Shaping a nanobody against an ABM domain protein

Our target is an ABM domain-containing protein from Chloroflexota. The site is a patch of its surface where a helix lies beside a strand.

The target sequence is: MISLHVYFNPKSGHEKSLENGISEKWITAMAKQKGFLKAVLLKKFEDSSLIKAGGKTPENVFEVISYWNSEEERLAWVAKPIHDQVFNPLIEISEEVSFTLQNVKHVWKF

We start from this nanobody of 123 residues: QVQLQESGGGLVQAGGSLRLTCALSERLSSNYALGWFRQPPGKEREFVASLYGSRSITHYTDSVKGRFTISRDNAENTLYLQMNSLKTEDTAVYYCAASRSAVGRKEKNYDYWGQGTQVTVSS

The predicted pose of the binder on its target:
Amino acid sequence: MISLHVYFNPKSGHEKSLENGISEKWITAMAKQKGFLKAVLLKKFEDSSLIKAGGKTPENVFEVISYWNSEEERLAWVAKPIHDQVFNPLIEISEEVSFTLQNVKHVWKF
Amino acid sequence: QVQLQESGGGLVQAGGSLRLTCALSERLSSNYALGWFRQPPGKEREFVASLYGSRSITHYTDSVKGRFTISRDNAENTLYLQMNSLKTEDTAVYYCAASRSAVGRKEKNYDYWGQGTQVTVSS
Repeated sequence: MISLHVYFNPKSGHEKSLENGISEKWITAMAKQKGFLKAVLLKKFEDSSLIKAGGKTPENVFEVISYWNSEEERLAWVAKPIHDQVFNPLIEISEEVSFTLQNVKHVWKF
Repeated sequence: QVQLQESGGGLVQAGGSLRLTCALSERLSSNYALGWFRQPPGKEREFVASLYGSRSITHYTDSVKGRFTISRDNAENTLYLQMNSLKTEDTAVYYCAASRSAVGRKEKNYDYWGQGTQVTVSS
């Protein structure tokens, strides 16, 4: 099991349209894919609240974490035309998009 | 390992044009971002332009919009920067760069770099 972490900074005036495009288009298509397990859409804390809590301010406004059974299945999704159809519009309204991958070592349920 | 090699720099008069070329050692997938950065004399390296995806999604710094065009030729594994209406403030060392993991303006997100080519714009 792996996690894909995608970080987004929207262009000025595009925060809401980016959030909607992530949830209504990109994640909706991703959720139909073989090997998809779950996803979480995160938005950074308001900067003043984060500073008060003693946290480091992230450089991204949004983070999407998706969990996949395997990297092979994630790459199969990335190779499909529908991936670019739903993801490229997000890039167009963003100043920055980046990603990283991690291995899921253990999951705790309580 | 991707290797990048710039060429096409030189001396040009203001108002002139140059086309920079970046040769890539291998064909990159559409999931790579390709970019041009420049370092003016005595200044930090700055973003110029980037290109992403099969439909060539582009980003430009404001000072070059309408004058510079980033493009690529996948058959030749080549990235281009067409520079028109050159100004003396365009004088810099120009670098091509590639990223596997990001699309955007941030230098720190580019993993592979060329050695640079000098562009000098005289008045």

Numbering runs sequentially along each chain, not by an antibody scheme. Every structure and outcome here comes from a prediction model, and real binding may differ. Each variant makes replacements in the nanobody and is compared with the running best, initially the starting design.

We begin in CDR3 with S101F+V103R. S101 rests against the target's F99 and V103 against its I91, and their backbones hydrogen-bond to target F99 and V97, respectively. The pair is predicted to diminish binding sharply. The model cannot place the nanobody reliably, perhaps because arginine brings charge and bulk to a hydrophobic contact.

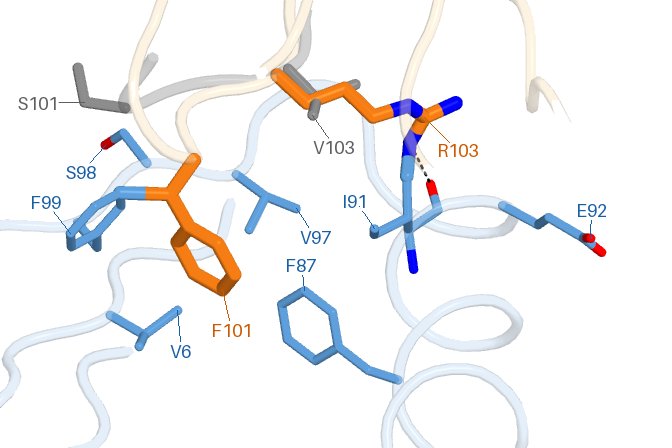
S101F+V103R near target I91, V97 and F99, with old side chains gray, new ones orange and target residues blue. Only one of the repeated predictions is pictured each time, with dashes for its possible hydrogen bonds; the text goes by what most predictions agree on, which may be fewer bonds.

S101T+A102V changes the same serine and its neighbor, which sits against the target's S98. This scores far below the starting design. No dependable complex emerges; added branching so near the backbone may crowd the pairing with the target strand.

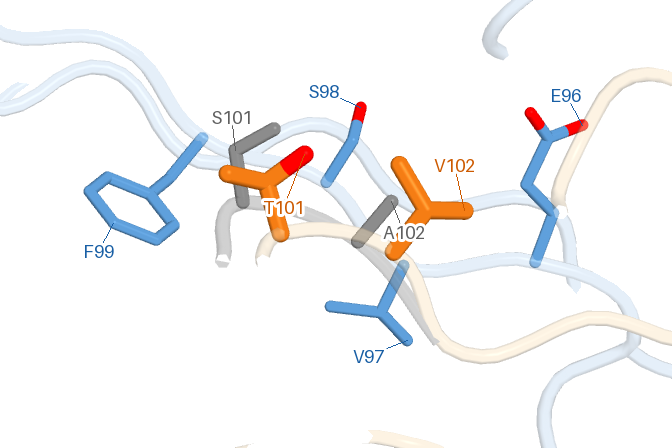
S101T+A102V beside target E96 through F99.

In R100L+S101D, both original residues meet the target's F99, though R100 only grazes it. The calculation strongly disfavors the result and leaves the binding mode uncertain. An aspartate beside an aromatic ring and an acidic strand is one plausible cause.

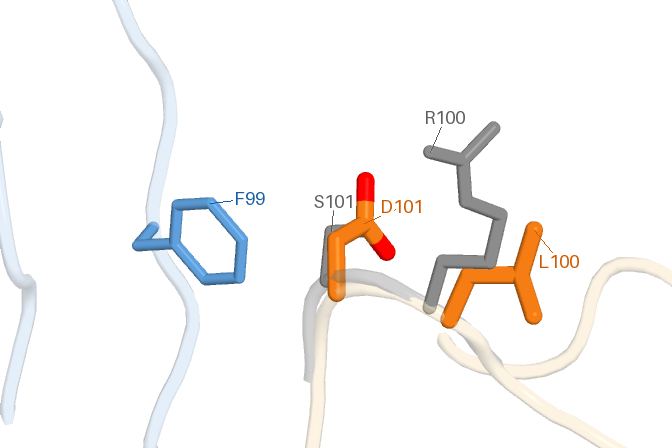
R100L+S101D with target F99.

S101R+N109R replaces that serine again, along with an asparagine that hydrogen-bonds to the target's E96. It is predicted to be very damaging. Positive charge might seem suited to this acidic surface, but without a trustworthy structure we cannot tell which arginine is the problem.

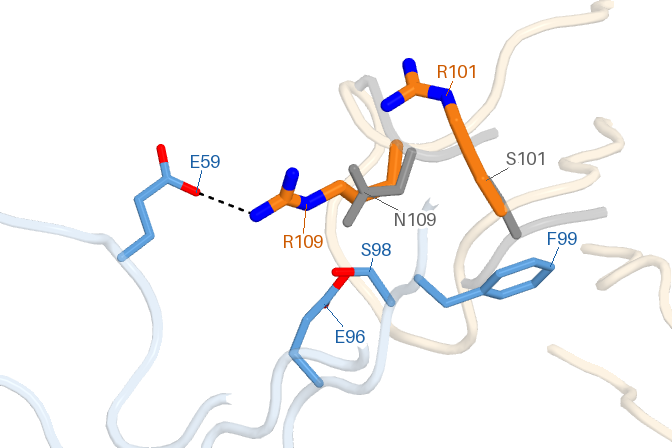
S101R+N109R near target E59, E96 and F99.

Now take S54R+G104S. S54, in CDR2, only brushes the target's D84, and G104 lies lightly against its E95 and E96. The combination is predicted to boost binding and becomes the running best. R54 forms a salt bridge with D84 and a hydrogen bond to the target backbone at V78, while S104 hydrogen-bonds to E96. These new polar links presumably outweigh the loss of S101's packing against F99 and of a backbone hydrogen bond between binder K106 and E96, though we cannot divide the credit.

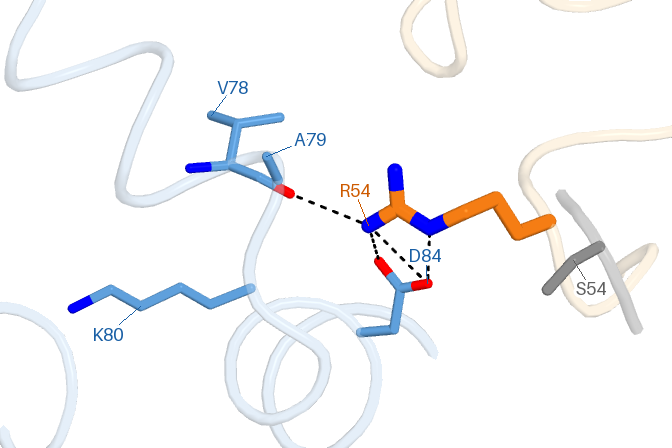
S54R with target V78, A79, K80 and D84.

S104D+R105K alters the new hydrogen bond to target E96 and the salt bridge from R105 to target E95. It scores far below the running best. The docking is unreliable, but aspartate would probably repel the glutamates, and lysine may not reproduce arginine's bridging geometry.

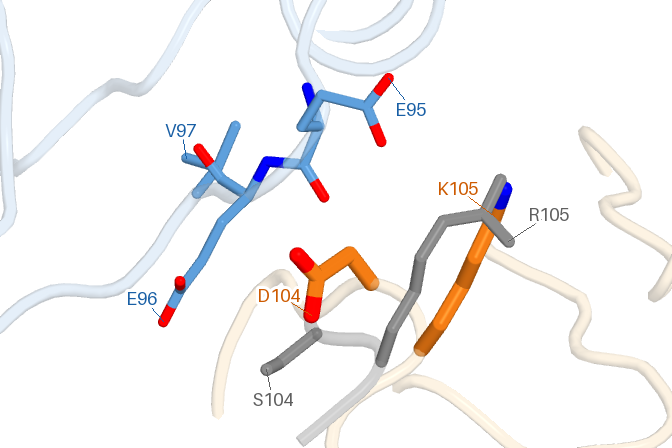
S104D+R105K beside target E95, E96 and V97.

N31K+S104R tries the opposite charge at the serine bonded to target E96, and changes a CDR1 residue that just reaches target F99. The prediction is that this is very harmful. With no settled arrangement to inspect, we can only suspect that size matters more than charge at 104.

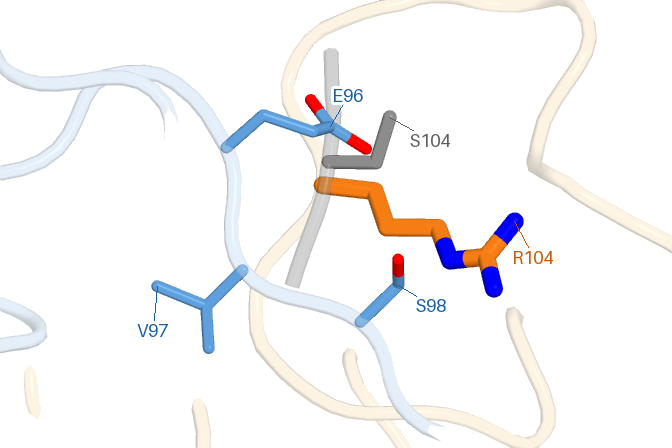
S104R beside target E96, V97 and S98.

R54K+S104N looks conservative. R54 holds the target's D84 and V78 backbone, and S104 its E96. The variant is heavily disfavored by the calculation. The complex is poorly defined; lysine offers fewer hydrogen-bond donors than arginine, and even asparagine may be too large at 104.

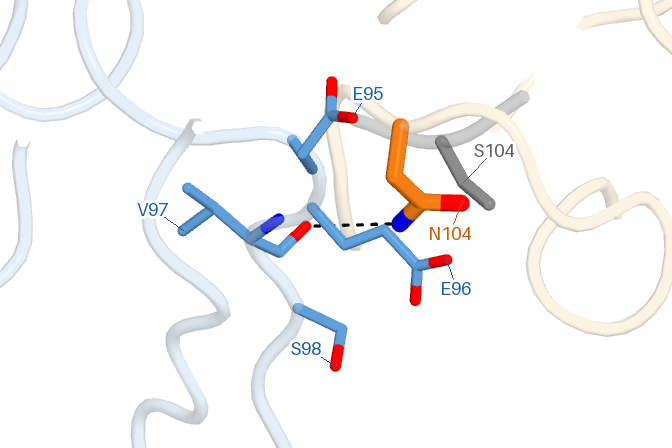
S104N alongside target E95 through S98.

Next is I57V+S101Y. I57 lies against the target helix at N88, I91 and E92, and S101 now has only its backbone bond to target F99. This scores above the running best and takes its place. V57 keeps the same helix partners, while Y101 retains the backbone bond and restores packing against F99. Aromatic contact is a tempting explanation, but the valine may contribute. Phenylalanine at 101 did poorly earlier, though with a different partner replacement and background.

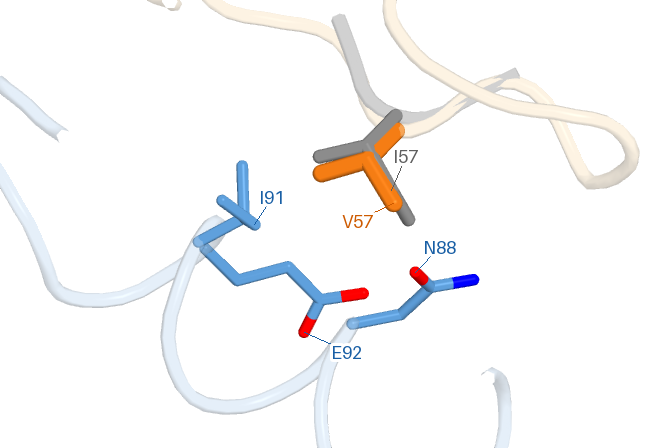
I57V against target N88, I91 and E92.

V103L+S104R changes adjacent residues: V103 touches the target's I91 and pairs with its V97 backbone, and S104 leans on its E96. Predicted binding is greatly diminished. The model finds no convincing fit, consistent with limited room along this stretch.

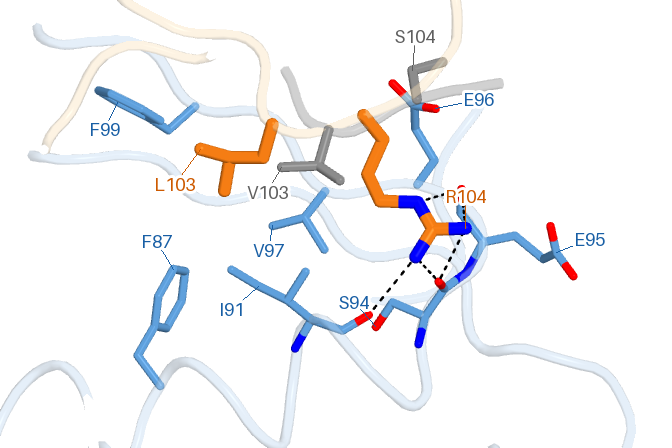
V103L+S104R near target I91, E96 and V97.

With Y52S+S104K, we replace a CDR2 tyrosine lying against target F87 and I91, plus the serine at target E96. The calculation disfavors this by a wide margin, and the nanobody's position is uncertain. Serine would probably leave that hydrophobic patch uncovered, while lysine again enlarges 104.

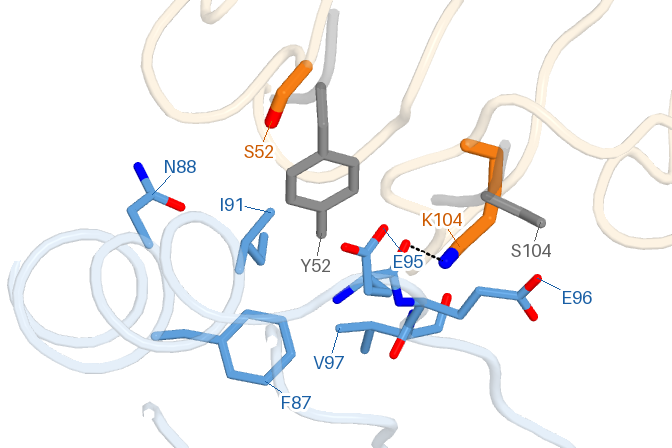
Y52S+S104K near target F87, I91 and E96.

Consider Y101L+R105L. Y101 makes both backbone and packing contact with target F99; R105 bridges to target E95 but sits near the like-charged target K11. The pair is predicted to be severely damaging. No credible complex remains, and any relief from K11 may be small beside losing the salt bridge and the ring.

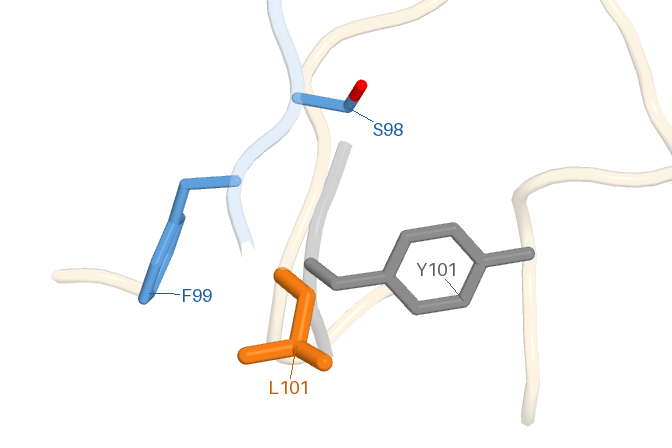
Y101L beside target S98 and F99.

R54K+H59Y stays within CDR2. R54 binds the target's D84 and V78, while H59 hydrogen-bonds to the backbone of target I91 and touches E92. It scores far below the running best, without a reliable structure. Lysine at 54 has now featured in two poor variants, suggesting a need for arginine, although the larger ring at 59 could also matter.

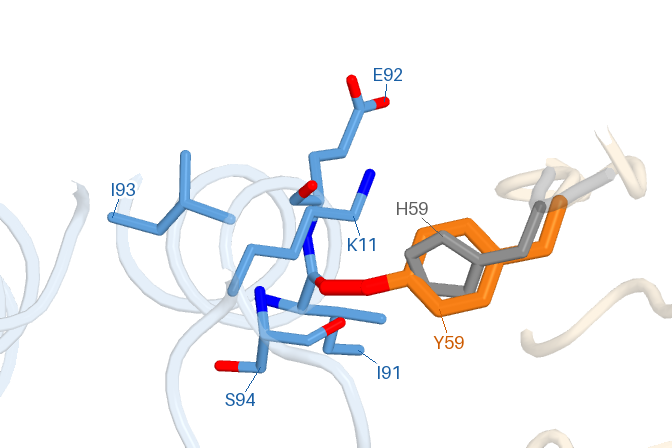
H59Y near target K11, I91, E92 and S94.

Y101A+S104D changes the residues resting on target F99 and E96. A steep fall in binding is predicted. The model cannot settle on a placement; lost packing and repulsion from the acidic strand are both reasonable explanations.

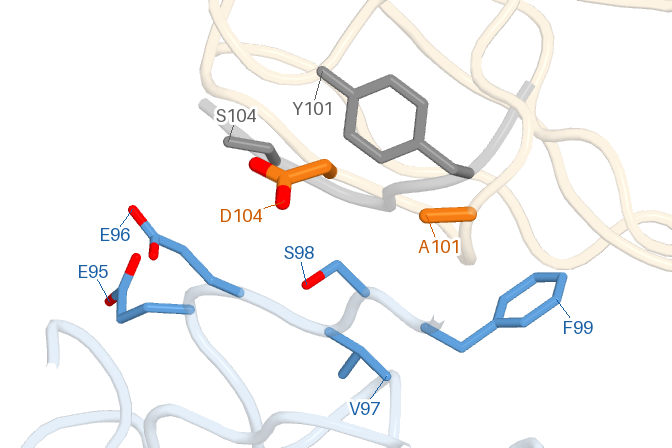
Y101A+S104D along target E95 through F99.

In N31S+N109K, the first asparagine has only a glancing contact with target F99, and the second hydrogen-bonds to target E96. This is predicted to be helpful, so we carry both replacements forward. S31 settles against F99, and K109 forms salt bridges with the target's E59 and E96. A positive charge between two carboxylates probably helps, though serine may share the credit. The earlier arginine at 109 came with S101R, so it does not establish that only lysine fits.

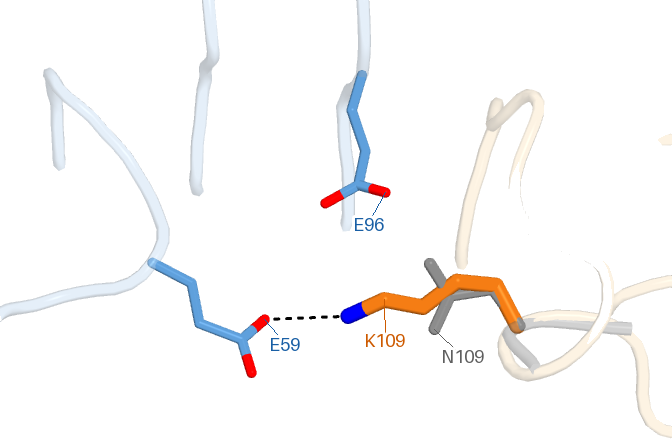
N109K with target E59 and E96.

H59I+V103Y changes two residues touching target I91. H59 also hydrogen-bonds to that residue's backbone, and V103 to the backbone of target V97. The variant is predicted to be highly harmful. Its geometry is unresolved, but isoleucine cannot supply histidine's side-chain hydrogen bond, and tyrosine may overfill the valine's space.

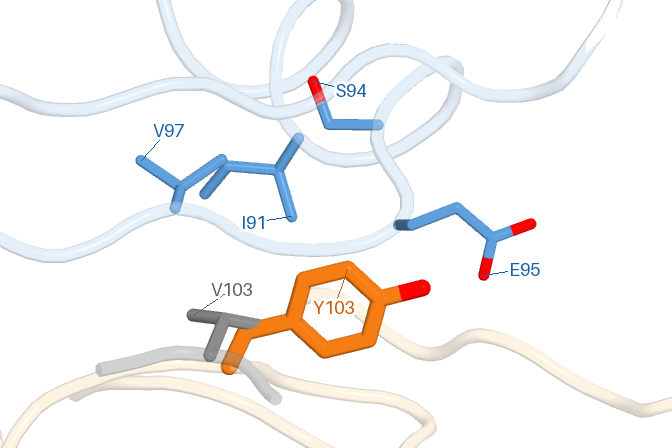
V103Y near target I91, S94, E95 and V97.

Y101I+A102I replaces the tyrosine whose backbone pairs with target F99 and the alanine against target S98. It scores far below the running best. In the modelled complex, I101 only skims target V97, while I102 takes up a backbone bond to V97 and nestles among target F87, I91, V97 and F99. V103 now lies against E96 and V97, suggesting the loop has slipped along the strand. Y52 loses target F87, S104 and K109 lose contacts with E96, and R105 approaches target K11. The extra hydrophobic contact apparently does not pay for that disruption.

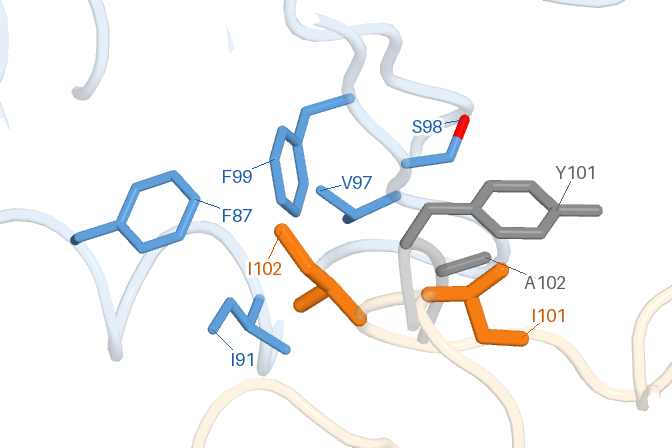
Y101I+A102I near target F87, I91, V97 and F99.

The overall best design carries N31S+S54R+I57V+S101Y+G104S+N109K. It scores far above the start, and its interface is predicted with confidence.

Its sequence is: QVQLQESGGGLVQAGGSLRLTCALSERLSSSYALGWFRQPPGKEREFVASLYGRRSVTHYTDSVKGRFTISRDNAENTLYLQMNSLKTEDTAVYYCAASRYAVSRKEKKYDYWGQGTQVTVSS

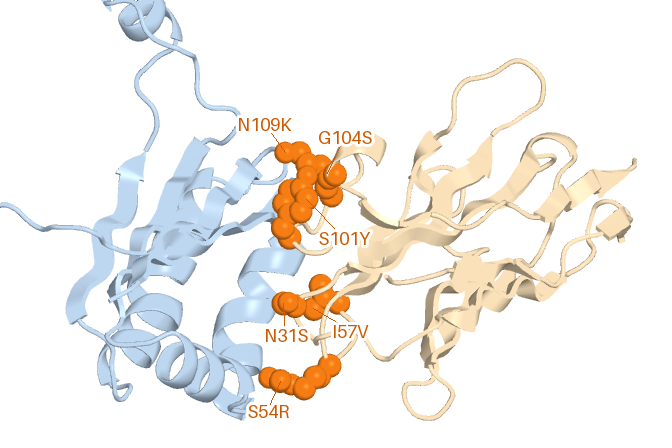
The whole final complex, with the target pale blue, the binder pale orange and side chains that differ from the start as orange spheres.

So what does this target want? Because replacements came in pairs, preferences at single positions remain inferences. The predictions favor a CDR3 that pairs with the target strand, through backbone bonds from binder 101 to F99 and from binder 103 to V97. Tyrosine serves at 101, followed by compact side chains: alanine, valine and serine at 102 through 104. S31 adds contact with target F99.

On the target helix, the predictions favor Y52 over F87 and I91, a modest hydrophobic residue at binder 57, and histidine at binder 59 for its hydrogen bond. They also favor well-placed positive charges: R54 at the target's D84, R105 at its E95, and K109 between its E59 and E96. The things to avoid, by these calculations, are enlarging 102 through 104, putting acidic residues against the strand, stripping the ring from 52 or 101, and assuming lysine can stand in for arginine at 54 or 105.